Designing a minibinder against a Bacteroidota JAB domain protein

A histidine on one of the target's helices meets a tyrosine and two threonines from the binder's sheet, offering both a ring to lean on and nitrogens for hydrogen bonding. The target is a JAB domain-containing protein from Bacteroidota, similar to deubiquitination enzymes, and its sequence may be one domain of a larger protein. The binder has 68 residues. All structures and binding outcomes described here are computed predictions, and none is a measurement.

Target sequence: MNKGYIEIRKLYLPKSCAVAALDWMYHQGKKHKEGVALFAGIRQEGSFYIKRTIIPQQYAGSFNEGLLYVVEGAELHRINVELFDTGMHLIAQIHSHPTEAYHSDTDDDYPIVTVLGGVSIVVPNFGNGGLNVSEWALYRFYAETGWTLLTQKEKIKFLILVDDESPQLQTSKKPSKFWPWG

Starting binder: RLLFSSSSTYRARNEREIDEYYERALDEAIEEFEENSTETDYDIRVKAYVTPVKDGYFITVFVYFIRR

Computed backbone of the complex, before any changes:
């Protein structure tokens, strides 16, 4: 029985999904606010295929006033219920910072995606750099080490930015009826 | 300081299954944490959300392990 996503070696992110998140973060940045988006999809063996970008109901405070953004548990429940009917699961959160891409103490202590091997992406400069993945900080969550930053080499091997169709979905047999447990 | 967290969503047929899924989620979170950590000085906080639907309920259980 598989728990979490520790064993996932590849995360496929469609460019359209990434752009939807960046567009949101850009609009929030025009208001001097950080923004967060969520990625959901399906697991197939050692890979995870992102299918949707979700912009949760959220509000953000200033950097100096505590939490950078808040997504309530009730909203996360609503999202999980919606995803349940489509057989999808949350794998990643992506959020913007005003300048540097790093995981703050607040980011460490108030995650939205709450699964082992889950992914947190921090985008610098309010997302103004676009699809420049080299600027993104990518973390995975492990119980012993917490949010662990991937090196640039590890990031390139793990996060695969693709055109709107996943190669695995185009060439794979139909998905099995045996989905990962949540 | 957050040490570990998990969430699980279940489709329950009745109120008894809500209770069963709540306990399952808590037990599995503790098992998962203990399999991956040696920390012993922590508190557990649980938040559960339930939504009635036509043929039952959905429940989501969030479990947080907080360093004392």

That histidine is His77, and the same helical stretch of the target presents Gly73, Ala74, Leu76, Asn80, Val81, Phe84 and Asp85. The binder lays its three strands against this surface. Its first strand also reaches the target's loop residues Thr114 and Leu116, and its helix helps cover Leu116. The starting binder serves as the best design so far until a mutant improves on it.

The first mutant has tyrosine in place of Phe58, on the binder's third strand, and predicted binding is essentially unchanged. Phenylalanine rests against the target's Val81 and Phe84. Tyrosine keeps these contacts and adds a hydrogen bond to the target's Asp85, while binder Thr9 comes into contact with Val81 and Phe84. An exposed hydrogen bond must compete with water, which may explain why it adds no clear benefit here. Phe58 stays.

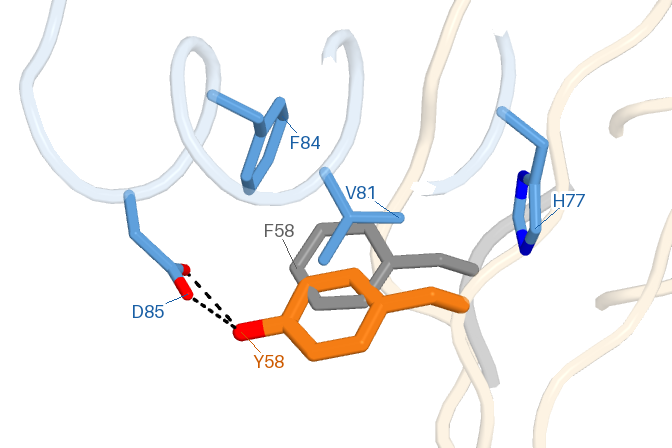
Tyrosine in place of Phe58, with the old side chain in gray, the new one in orange and the target's His77, Val81, Phe84 and Asp85 in blue. Only one of the repeated predictions is pictured each time, with dashes for its possible hydrogen bonds; the text goes by what most predictions agree on, which may be fewer bonds.

Asparagine in place of Ser5, together with leucine in place of both Arg11 and Phe58, gives a large predicted loss. Ser5, on the first strand, originally touches the target's Thr114, while Arg11 and Phe58 share the target's Phe84. The mutant cannot be placed reliably on the target, so its contacts are unknown. Changing both partners of Phe84 may be costly, but no single mutation can be blamed.

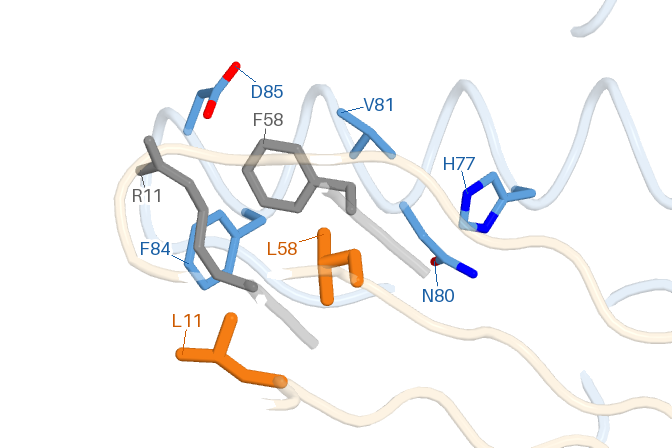
Leucines in place of Arg11 and Phe58, near the target's Asn80, Val81 and Phe84.

With methionine in place of Arg1, computed binding holds steady. Either residue at this loose end of the binder only grazes the target's Asp109, so the positive charge seems to contribute little. Arg1 is retained.

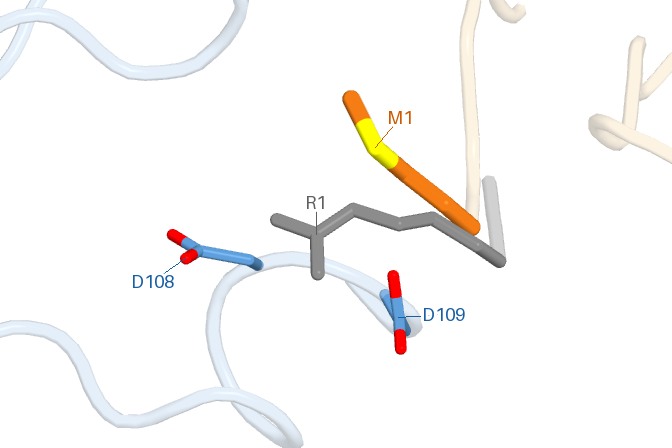
Methionine in place of Arg1, beside the target's Asp108 and Asp109.

Glutamine in place of Ser5 makes no appreciable difference to predicted binding. The residue still lies against the target's Thr114 and now forms a backbone hydrogen bond to it, but binder Ser7 loses its own hydrogen bond to Thr114. The exchange may roughly cancel, and the mutation is set aside.

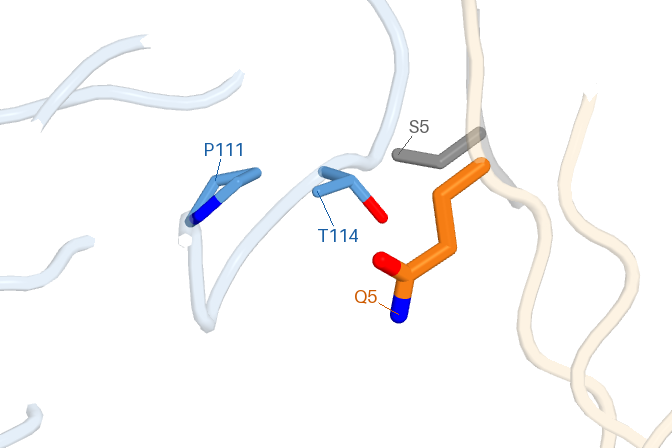
Glutamine in place of Ser5, with the target's Pro111 and Thr114.

Serine in place of Thr51, on the second strand, also leaves computed binding about level. Both side chains carry a hydroxyl, and both hydrogen bond to the target's His77. Threonine's methyl group appears dispensable in this background. The starting binder remains the best design so far.

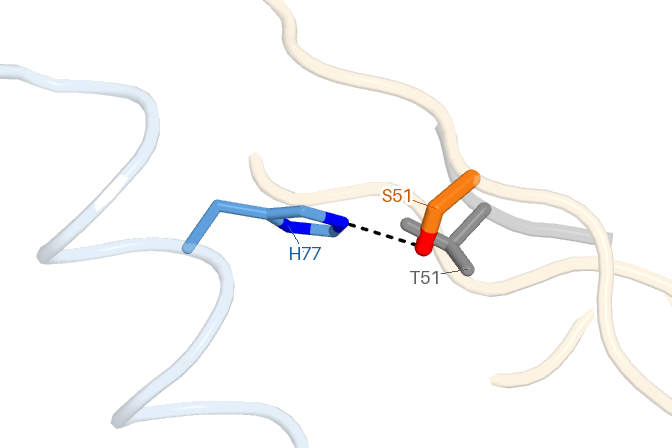
Serine in place of Thr51, next to the target's His77.

Leucine in place of Phe58, on its own, is predicted to destabilize the complex. Leucine still reaches the target's Val81 and Phe84, but binder Thr9 loses touch with the target's Asn80. A branched aliphatic side chain probably covers this patch less well than a flat ring, so hydrophobicity alone seems insufficient.

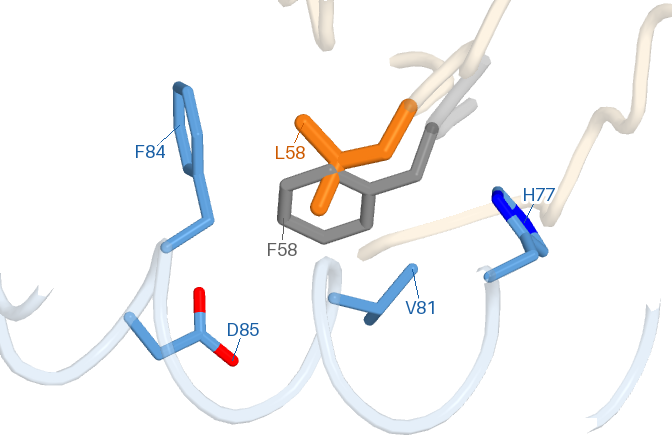
Leucine in place of Phe58, facing the target's Val81 and Phe84.

Predicted binding is weaker with lysine in place of Tyr49. This second-strand tyrosine spreads over the target's Gly73, Ala74 and His77. Lysine keeps Gly73 and His77 but gives up Ala74, and the hydrogen bond from binder Ser7 to the target's Thr114 disappears. Glycine and alanine leave a flat stretch of helix that likely suits a broad ring better than a flexible, charged chain.

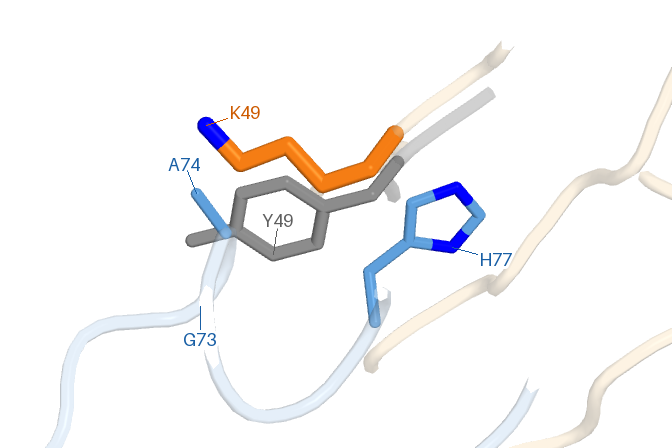
Lysine in place of Tyr49, against the target's Gly73, Ala74 and His77.

The next mutant combines glutamine in place of Ser5, threonine in place of Ser7 and tyrosine in place of Phe58, and computed binding goes up. Gln5 adds its backbone hydrogen bond to the target's Thr114. Thr7 gives up the serine's bond to that residue and only brushes it and Asn80. Tyr58 bonds to the target's Asp85, and binder Thr9 again extends over Val81 and Phe84.

Neither Gln5 nor Tyr58 helps alone, and Thr7 has not been tested separately, so the predicted gain belongs to the combination. Threonine's preference for strands could play a part. All three mutations are carried forward in the new best design so far.

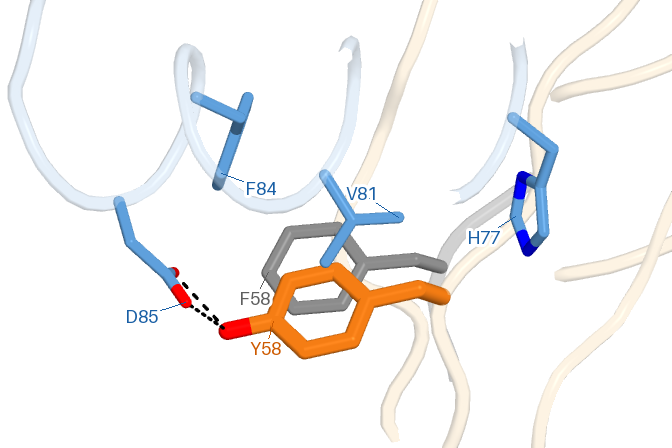
Tyrosine in place of Phe58 in the combined mutant, with the target's Val81, Phe84 and Asp85.

Lysine in place of Arg11 is predicted to be neutral. Both residues lie against the target's Phe84, suggesting that either long, positively charged side chain can serve beside this ring. Arg11 stays.

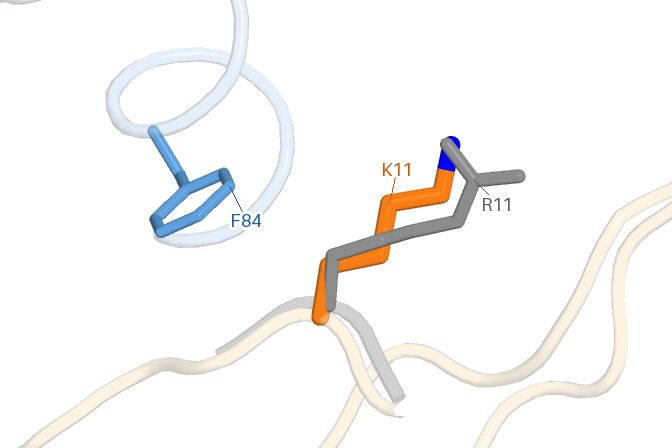
Lysine in place of Arg11, alongside the target's Phe84.

Computed binding goes down with arginine in place of Gln5, glycine in place of Tyr49 and arginine in place of Ile59. Arg5 keeps the glutamine's contacts and adds hydrogen bonds to the target's Thr114 and the backbone of Ile112. Gly49, however, abandons the target's Gly73 and Ala74 and scarcely reaches His77. Arg59 loses the isoleucine's faint contact with His77, and binder Thr9 parts from the target's Asn80 and Val81. Removing the ring is a plausible cause, given the lysine result at position 49, but the mutations are not separated and none is kept.

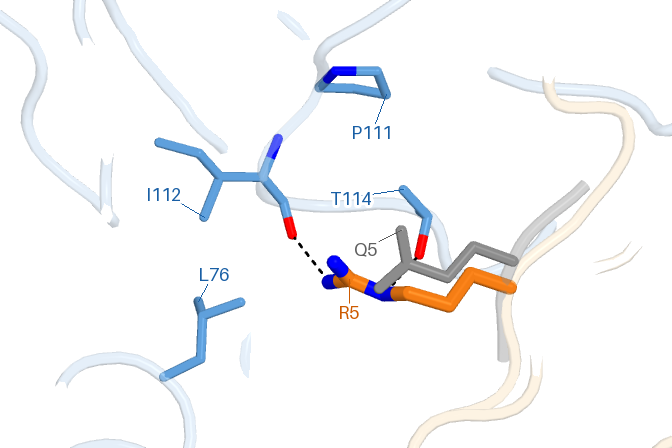
Arginine in place of Gln5, near the target's Pro111, Ile112 and Thr114.

Leucine in place of Tyr58 is predicted to destabilize the complex severely. Tyrosine covers the target's Val81 and Phe84 and bonds to Asp85, whereas the leucine mutant yields no trustworthy binding arrangement. Leucine has now fared poorly against both phenylalanine and tyrosine, which points to the aromatic ring as the important feature.

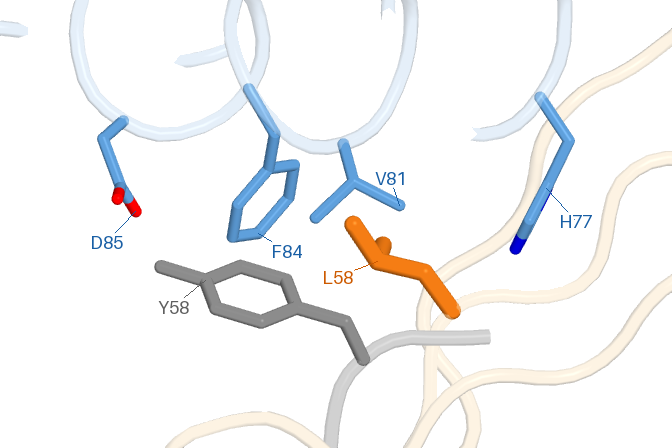
Leucine in place of Tyr58, with the target's Val81, Phe84 and Asp85.

Alanine in place of both Gln5 and Tyr58, with leucine in place of Thr51, makes predicted binding much weaker. The original residues hydrogen bond to the target's Thr114, Asp85 and His77, respectively, and the mutant's position on the target is too uncertain to describe. Losing the ring at 58 might be enough, although the other mutations could contribute.

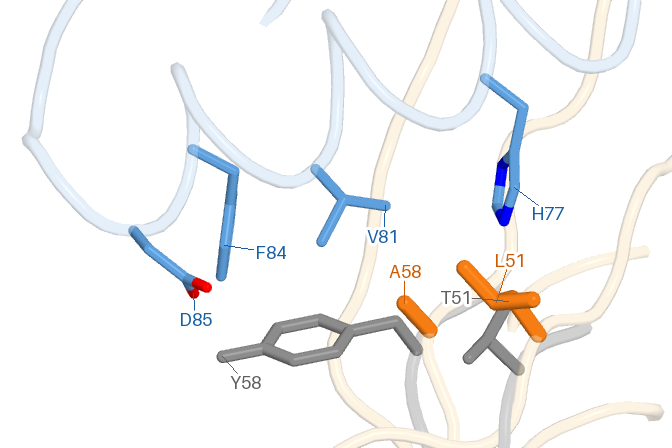
Alanine in place of Tyr58 and leucine in place of Thr51, near the target's His77, Val81 and Phe84.

Isoleucine in place of Phe4, aspartate in place of Glu31 and glutamine in place of Glu32 together leave computed binding much as it was. On the first strand, Phe4 touches the target's Leu116 and Phe141, while Ile4 meets Ala143 instead. On the binder's helix, position 31 has no lasting target contact in either form, and Gln32 keeps the target's Leu116 while also reaching its Asn2. Binder Asn36 gains a hydrogen bond to that asparagine's backbone. This edge seems able to rearrange at little net cost, and the mutations are not adopted.

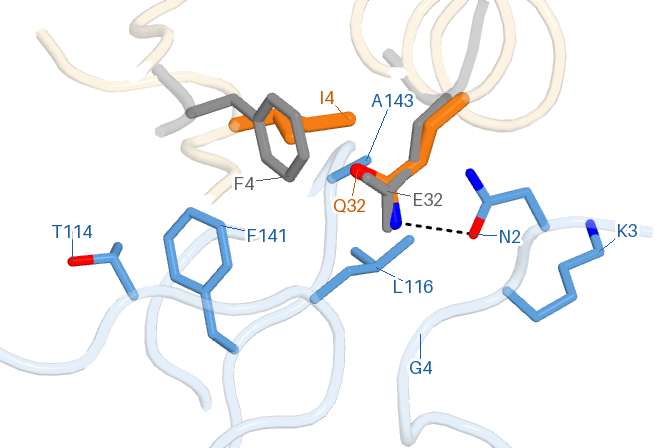
Isoleucine in place of Phe4 and glutamine in place of Glu32, near the target's Asn2, Leu116, Phe141 and Ala143.

Arginine in place of Glu34, also on the binder's helix, is predicted to stabilize the complex. Neither side chain maintains contact with the target, so the contacts do not explain the result. Reversing a charge on this acidic helix might favor the binder's own fold or its long-range electrostatics. Arg34 joins the best design so far.

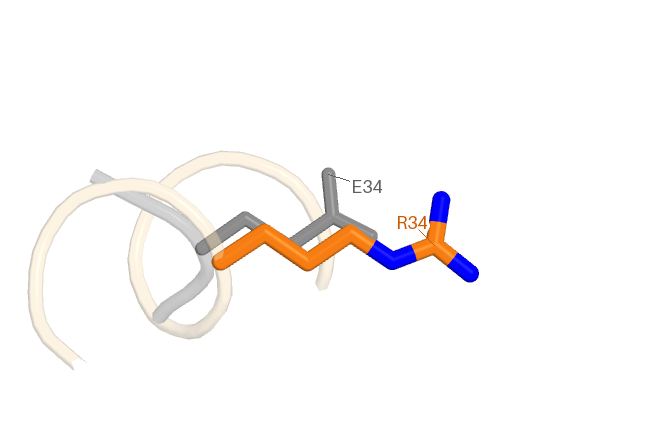
Arginine in place of Glu34, with no target residue close enough to be drawn.

Serine in place of Thr51, tried in this new background, gives a predicted loss. The hydrogen bond to the target's His77 survives, and binder Thr7 even gains one to the target's Thr114, so the contacts offer no explanation. Since the same mutation is neutral in the starting binder, its effect apparently depends on the surrounding sequence. Thr51 is retained.

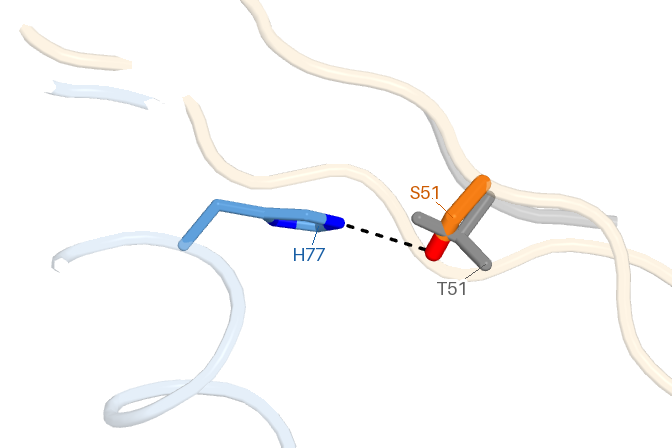
Serine in place of Thr51 in the Arg34 design, beside the target's His77.

The best design overall carries Gln5, Thr7, Arg34 and Tyr58. Its predicted binding is much stronger than that of the starting binder, and its interface is modelled with confidence.

Final binder: RLLFQSTSTYRARNEREIDEYYERALDEAIEEFRENSTETDYDIRVKAYVTPVKDGYYITVFVYFIRR

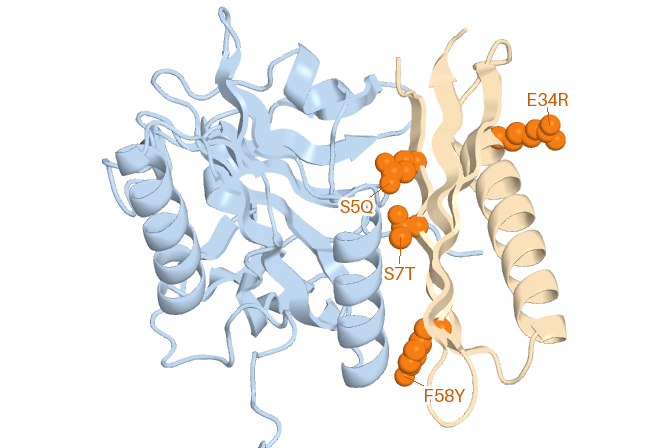
The final complex, with the target in pale blue, the binder in pale orange and the side chains that differ from the start as orange spheres.

For this target, the predictions favor a sheet that presents aromatic rings to the helical surface. Binder position 58 needs a ring over the target's Val81 and Phe84, with tyrosine also reaching Asp85, and position 49 favors tyrosine over the target's Gly73, Ala74 and His77. Threonine is the safer choice at binder position 51, where it joins Thr60 in hydrogen bonding to His77. Position 11 accepts arginine or lysine beside the target's Phe84. Gln5 at the target's Thr114 is favored in combination with binder Thr7 and Tyr58, and Arg34 is favored away from the interface. Binder Thr9 and Phe62 complete the modelled cover of the helix, though neither was varied.

The predictions argue against leucine at binder position 58 and lysine at 49, and suggest caution with any mutation that removes either ring. Extra hydrogen bonds alone are no assurance of a predicted gain.